Target, thiazole synthase: MSNAADKLVIAGREFSSRLMVGTGKYASNEQMIKALEVSGAEIITVAVRRVNLADRGKGCLLDFIDPKKYTLLPNTAGCYTADDAVRTCRLAREAGMSDLVKLEVLGDEKTLFPDNEELLKAAKILVKEGFTVLPYTSDDPIVCKKLEDIGCAAVMPLGAPIGSGLGIRNPYNILIIKETVKVPVIVDAGVGTASDAAIAMELGIDGVLMNTGIAGARDPIAMAEAMNMAVRAGRLAYLAGRIPKKLYATASSPIEGMIG

Starting binder, an 80-residue minibinder: GFRRFWEALLLWNYTVDEDDGVSAFLTLDYDSKDAPDPRFIVDFDDDDDRRLGSFTFLASEVNDFEDAKRILRRRYEEIR

Computed backbone of the complex, before any changes:
Amino acid sequence: MSNAADKLVIAGREFSSRLMVGTGKYASNEQMIKALEVSGAEIITVAVRRVNLADRGKGCLLDFIDPKKYTLLPNTAGCYTADDAVRTCRLAREAGMSDLVKLEVLGDEKTLFPDNEELLKAAKILVKEGFTVLPYTSDDPIVCKKLEDIGCAAVMPLGAPIGSGLGIRNPYNILIIKETVKVPVIVDAGVGTASDAAIAMELGIDGVLMNTGIAGARDPIAMAEAMNMAVRAGRLAYLAGRIPKKLYATASSPIEGMIG
Amino acid sequence: GFRRFWEALLLWNYTVDEDDGVSAFLTLDYDSKDAPDPRFIVDFDDDDDRRLGSFTFLASEVNDFEDAKRILRRRYEEIR
Repeated sequence: MSNAADKLVIAGREFSSRLMVGTGKYASNEQMIKALEVSGAEIITVAVRRVNLADRGKGCLLDFIDPKKYTLLPNTAGCYTADDAVRTCRLAREAGMSDLVKLEVLGDEKTLFPDNEELLKAAKILVKEGFTVLPYTSDDPIVCKKLEDIGCAAVMPLGAPIGSGLGIRNPYNILIIKETVKVPVIVDAGVGTASDAAIAMELGIDGVLMNTGIAGARDPIAMAEAMNMAVRAGRLAYLAGRIPKKLYATASSPIEGMIG
Repeated sequence: GFRRFWEALLLWNYTVDEDDGVSAFLTLDYDSKDAPDPRFIVDFDDDDDRRLGSFTFLASEVNDFEDAKRILRRRYEEIR
């Protein structure tokens, strides 16, 4: 039984992989494509502003991506206001890139943390205009619930600053978010190595998104394969259910009633 | 196809500094979006999305991509 029984479902669409990958920071489009293949990802992000749509058919990034194999998740990277992010999403829809958008509205140039007030403003506009919105947000259950109530199709709380590789900084906030919202929870940012991805998935979240953790590795192809395996392992471990943590031993066989 | 040239600038970015990885990204100033001569906001960001500087120009100042490239290069030289 391959992946048929355990699907990631976003806005009624089914995916076999719970790993989403970005397309930035690769040494070449050829390296990127090979990393995408070994990652097993079915959803890939592209920064709308960094794809030269005027050059479509002339060797732009989108010319290298097979639309039959991958679902594009255009994102509003580099937007610092709701107006810029909304305009970027409208362009992506007009360009026919995807029915999904990853909404980013940044508040700080050093951390690239979201400006949650501007994010909520943009999300309200975009949902009202019929976009399927997956917002990059803080690991704050209150904001995540507000985004769900607005009608976002998922929430994407950060694990740590984008590109930091620090891992999941506050797993308890991620757990609370997963218990609070009913939409998929996709942890975005902070994954630096395979164990970070596995730990995130063991929390019971629905997926992880990463870019720099793969593309910035010394060997991105090997890291992409490692991340594929780690996301799958973490999901399986979560579904299997770990034993409770205890300080003292529990006998492997019941010995009660054994006398003698 | 675009109805007016400047609409094509919203689907375009331009690398002004290949050595330092700096690109110019163009958006419309929201307050001018319905004006007869809308205003562009240009942001110069590096490959890590760090903002190096910004400026504005009117849509009427450009008639083709070469006009746009000339303006972008000139303004980038002023900030670097």

The site on the target has a basic region around K25, R49 and R50, a loop carrying G78 and Y80, and a helix that presents R87, L91 and E94. The binder meets it with three strands and their loops, including a run of aspartates that faces the basic region. All structures and binding outcomes here are computed, not measured.

## Trial 1: W6F

We begin with W to F at position 6, in the binder's first helix, where the tryptophan has no consistent contact with the target. The prediction is that this replacement leaves binding about as it is. The phenylalanine makes no lasting contact either, which probably explains the indifference. The starting design remains the running best.

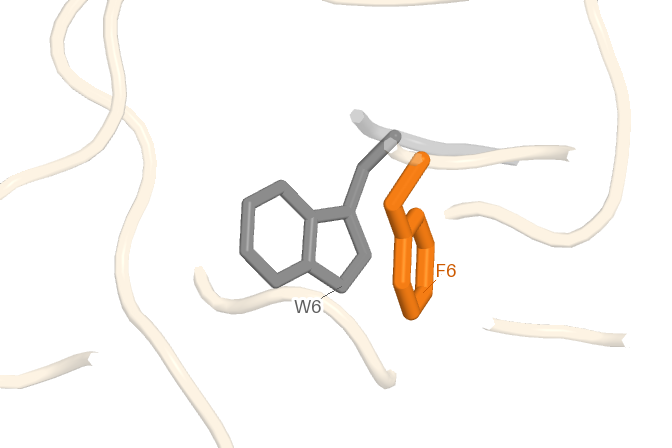
W to F at position 6, with no target residue near enough to draw; close-ups show the old side chain in gray, the new in orange and target residues in blue. Here and below, any dashes link polar atoms that lie close in one sampled model; the text goes by what most predictions agree on, which may be fewer bonds.

## Trial 2: D46G

Binder D46, in the third strand, hydrogen bonds through its backbone to target R50. The model suggests that D to G at position 46 leaves affinity lower than before, and it cannot place the variant reliably. Glycine keeps the backbone atoms, so the cost may come from added flexibility or the missing charge.

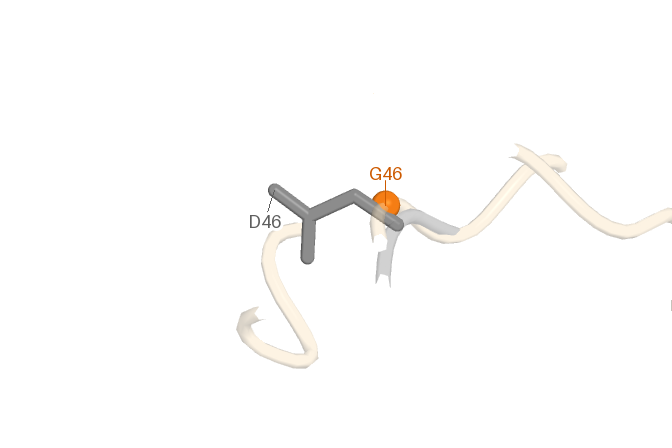
D to G at position 46, laid onto the earlier design's pose, with no target residue close enough to draw.

## Trial 3: D49F

Binder D49, in a loop, forms salt bridges with target R49 and R50 and a backbone hydrogen bond to Y80. The computed binding call for D to F at position 49 is no real change. The phenylalanine keeps the backbone bond and rests against target R50, A77 and G78, so new packing may offset the lost salt bridges. The replacement is not kept.

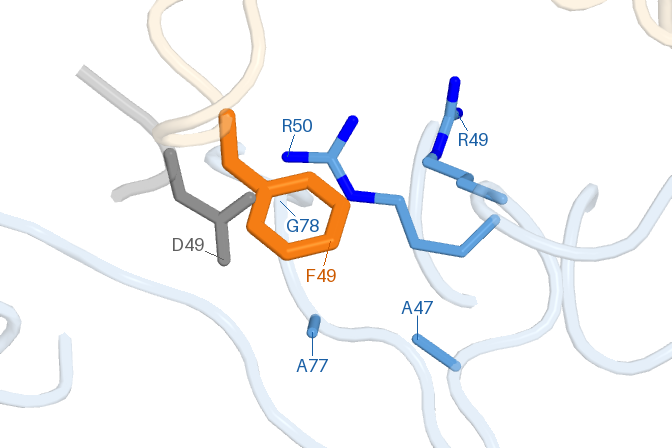
D to F at position 49, with target A47, R49, R50, A77 and G78.

## Trial 4: D45Q

Next is D to Q at position 45, in the third strand, where the aspartate lies against target R49 in a salt bridge. This replacement is predicted to strengthen binding, and it becomes the running best.

The glutamine hydrogen bonds to target R49 and reaches G78, touching it and bonding to its backbone. Binder D49 loses its bridge to target R49, but binder R51 escapes that arginine's like charge and pairs with target E109. The longer, neutral side chain probably helps because an amide can donate hydrogen bonds as well as accept them.

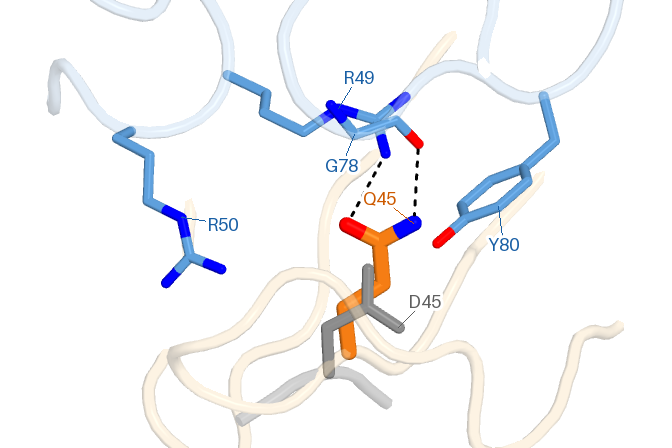
D to Q at position 45, with target R49, R50, G78 and Y80.

## Trial 5: D49R

In the running best, binder D49 pairs with target R50, touches G78 and keeps its backbone bond to Y80. The model suggests that D to R at position 49 lowers affinity, and no dependable pose emerges. A long, positive side chain beside target R50 is a likely source of repulsion and crowding.

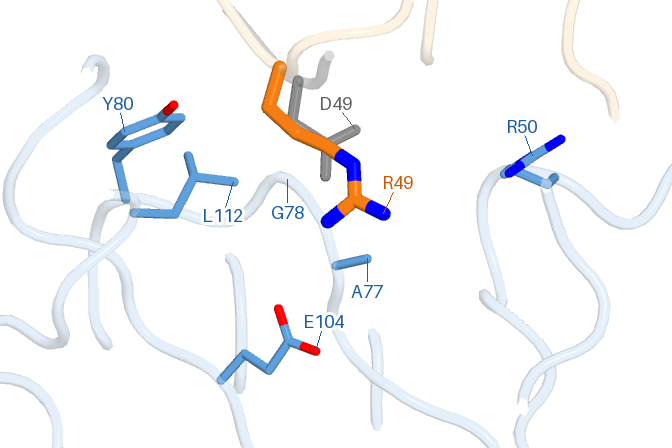
D to R at position 49, with target R50, A77, G78, Y80, E104 and L112.

## Trial 6: D46Q

Now comes D to Q at position 46, whose aspartate still makes its backbone bond to target R50. The predicted call is a large loss, with the binder's placement uncertain. A backbone contact doesn't explain why the side chain matters. Both glycine and glutamine remove a negative charge near a basic surface, and aspartate may also help shape the adjoining loop.

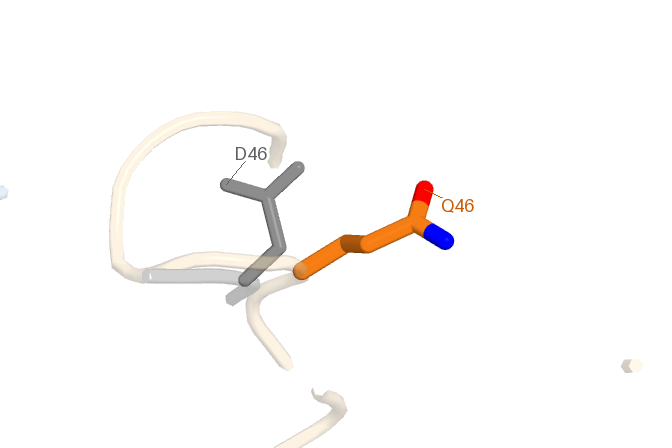
D to Q at position 46, with no target residue near enough to draw.

## Trial 7: L11I

Binder L11, in the first strand, makes backbone hydrogen bonds with target L53 and A54 and leans on L53 and L91. L to I at position 11 strengthens predicted binding greatly, giving a new running best.

The isoleucine sits against target V48 instead. Binder N13 gains contact with target R50 and a side-chain hydrogen bond to N52, while binder T27 meets L91. Isoleucine branches close to the backbone and favors strands, so it may seat this edge of the sheet better while staying hydrophobic.

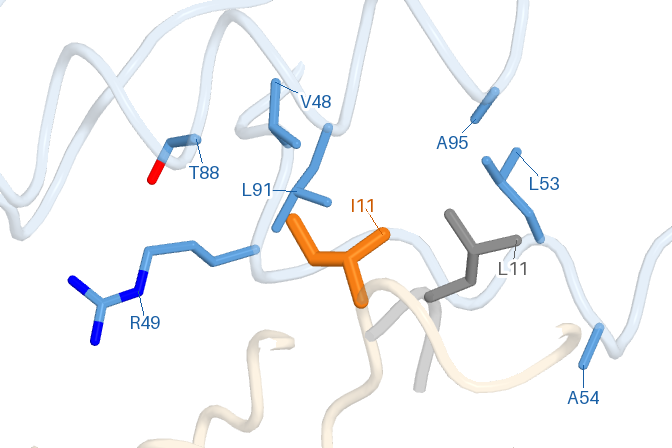
L to I at position 11, with target V48, R49, L53, A54, T88, L91 and A95.

## Trial 8: F25L

Binder F25, in the second strand, lies against target R49 and R50. The model suggests that F to L at position 25 leaves affinity much lower than before.

The leucine touches only R49. Binder I11 shifts from target V48 to V51, and binder N13 loses hydrogen bonds to target R50 and N52. New contacts from binder L10 to target E94 and A95 do not compensate. A flat aromatic ring suits arginine side chains, and hydrophobicity alone seems insufficient here.

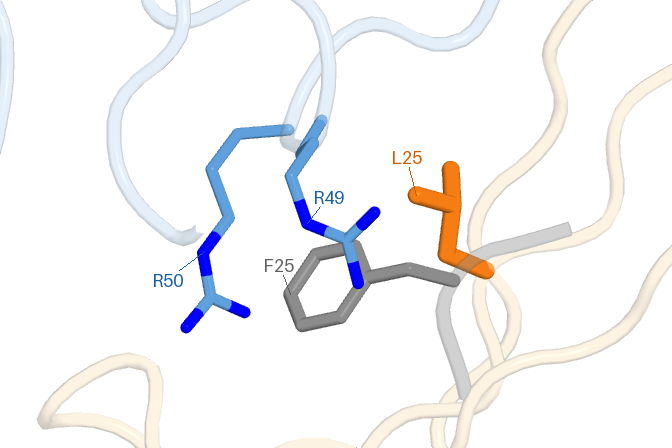
F to L at position 25, with target R49 and R50.

## Trial 9: R50P

The binder has its own R50, a loop residue that only grazes target Y80 and E109. The computed call for R to P at position 50 is a large loss, and the model finds no convincing placement. Such light contacts hardly account for that. Proline restricts the backbone and may distort the loop that carries binder D47, D48, D49 and R51.

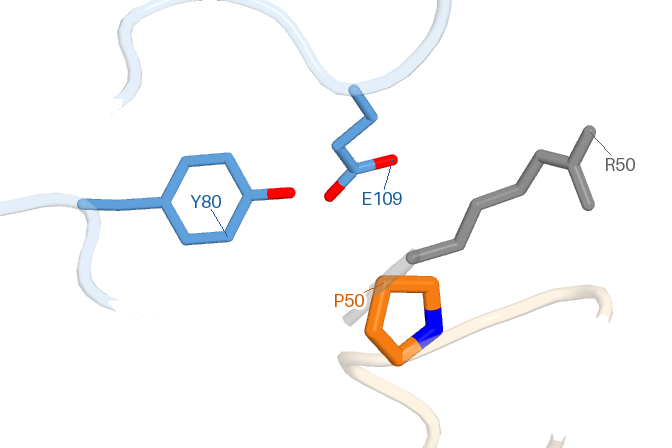
R to P at binder position 50, with target Y80 and E109.

## Trial 10: F25D

This trial puts F to D at position 25, replacing the ring that rests on target R49 and R50. Binding is predicted to weaken sharply, and the pose is unreliable. An acid might seem a natural partner for two arginines, but aspartate probably cannot supply the broad surface that the ring offers them.

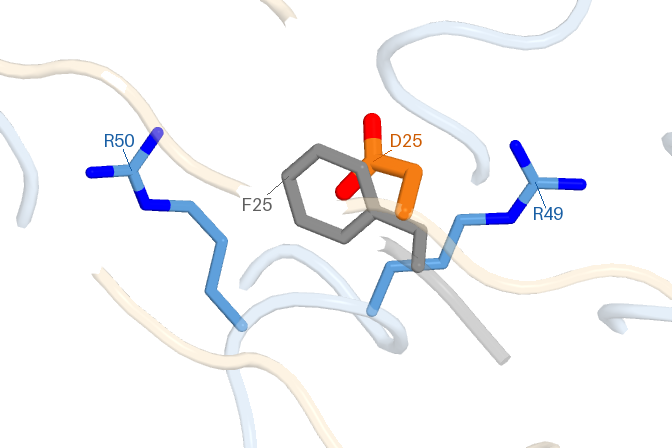
F to D at position 25, with target R49 and R50.

## Trial 11: Q45E

Binder Q45 touches target G78 and hydrogen bonds to its backbone. The model suggests that Q to E at position 45 leaves affinity far lower, with no trustworthy pose. Glutamate has nearly the same shape, but it is charged and cannot donate a hydrogen bond to a backbone carbonyl. Since the original aspartate also ranks below glutamine, the neutral amide appears to be what counts.

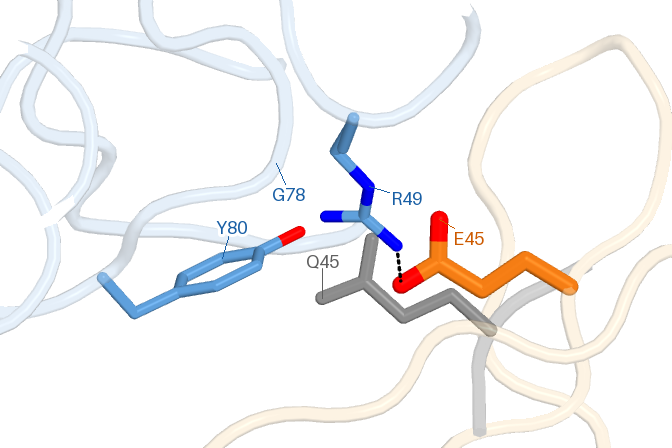
Q to E at position 45, with target R49, G78 and Y80.

## Trial 12: I11D

Binder I11 nestles against target V48. The predicted call for I to D at position 11 is a large loss. The aspartate merely brushes target N52, L53, A54 and L91. Binder N13 lets go of target R50, and binder T27 leaves L91. A charge is probably costly in this hydrophobic spot, where both leucine and isoleucine find partners.

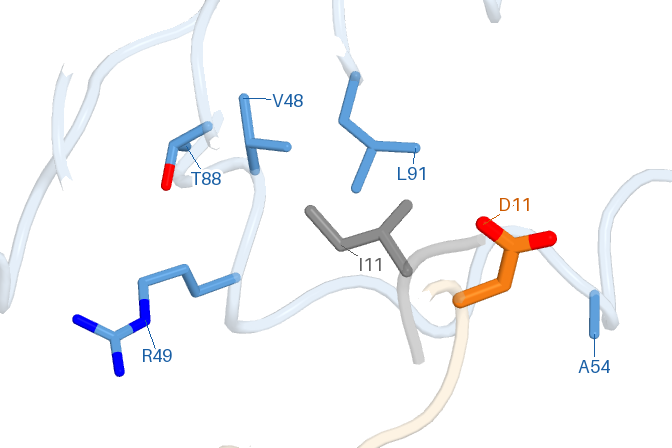
I to D at position 11, with target V48, R49, A54, T88 and L91.

## Trial 13: D49E

D to E at position 49 lengthens the binder side chain that pairs with target R50 and touches G78. This replacement is expected to weaken binding greatly.

The glutamate keeps the backbone bond to target Y80 and contacts A77, G78 and L112, but it loses the salt bridge and approaches the acidic E104. The extra length seems to carry the charge to the wrong place. Phenylalanine, tolerated in the starting design, also gives up the bridge but brings no charge to misplace.

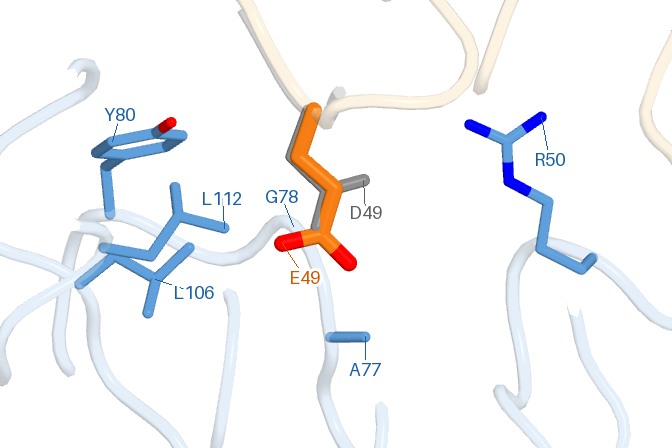
D to E at position 49, with target R50, A77, G78, Y80, L106 and L112.

## Trial 14: F25S

With F to S at position 25, a small hydroxyl replaces the ring lying on target R49 and R50. The model suggests that affinity ends up much lower.

The serine touches target R49 and bonds to its backbone, and binder S23 bonds to target R50. However, binder N13 loses its hydrogen bonds to target R50 and N52, as it does with leucine here. The ring probably both covers the arginines and supports the neighboring strand's contacts.

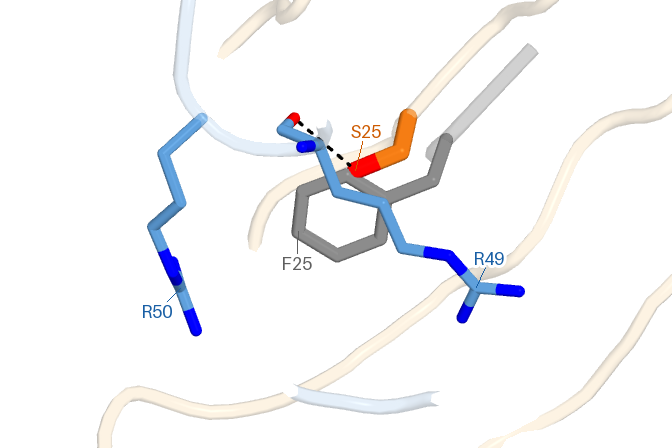
F to S at position 25, with target R49 and R50.

## Trial 15: L10R

Binder L10, in a loop, makes only glancing contact with target L91 and E94. The computed call for L to R at position 10 is a gain, and it becomes the running best.

The arginine forms a salt bridge with target E94, and binder Y30 also settles against that glutamate. Binder N13 loses its bond to the backbone of target R50, and binder F65 leaves A54. Turning a loose contact into a charge pair apparently outweighs those losses.

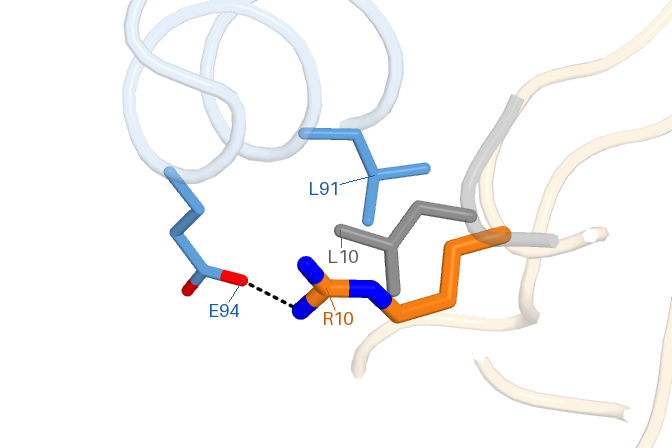
L to R at position 10, with target L91 and E94.

## What the target wants

The best design overall carries D to Q at position 45, L to I at position 11 and L to R at position 10. It is predicted to bind far better than the start, with a confidently modelled interface.

Final binder: GFRRFWEALRIWNYTVDEDDGVSAFLTLDYDSKDAPDPRFIVDFQDDDDRRLGSFTFLASEVNDFEDAKRILRRRYEEIR

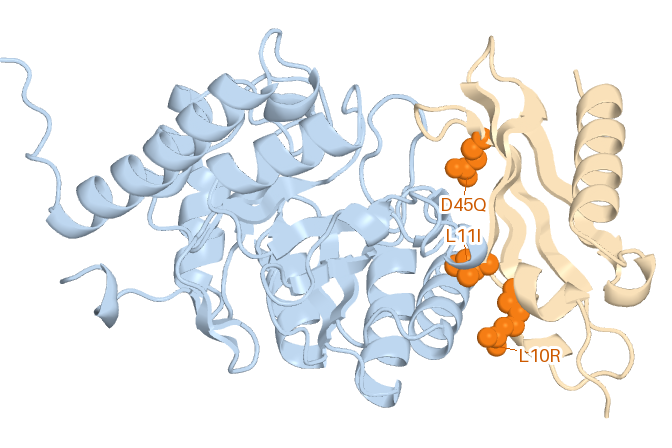
The whole final complex, with the target in pale blue, the binder in pale orange and side chains that differ from the start as orange spheres.

Along the binder's strands, the predictions favor a branched hydrophobic residue at position 11 against target V48 and L91, an aromatic ring at 25 against target R49 and R50, and a neutral amide at 45 reaching target G78. They also favor a positive side chain at 10 facing target E94, and short aspartates at 46 and 49 near target R50. Binder N13, D47, D48 and R51 add polar contacts, though none is replaced in these trials.

The predictions argue against acids at binder positions 11, 25 and 45, smaller side chains at 25, glycine or glutamine at 46, long charged residues at 49, and proline at 50. Even on this arginine-rich surface, a negative charge appears useful only where its reach and surroundings suit it.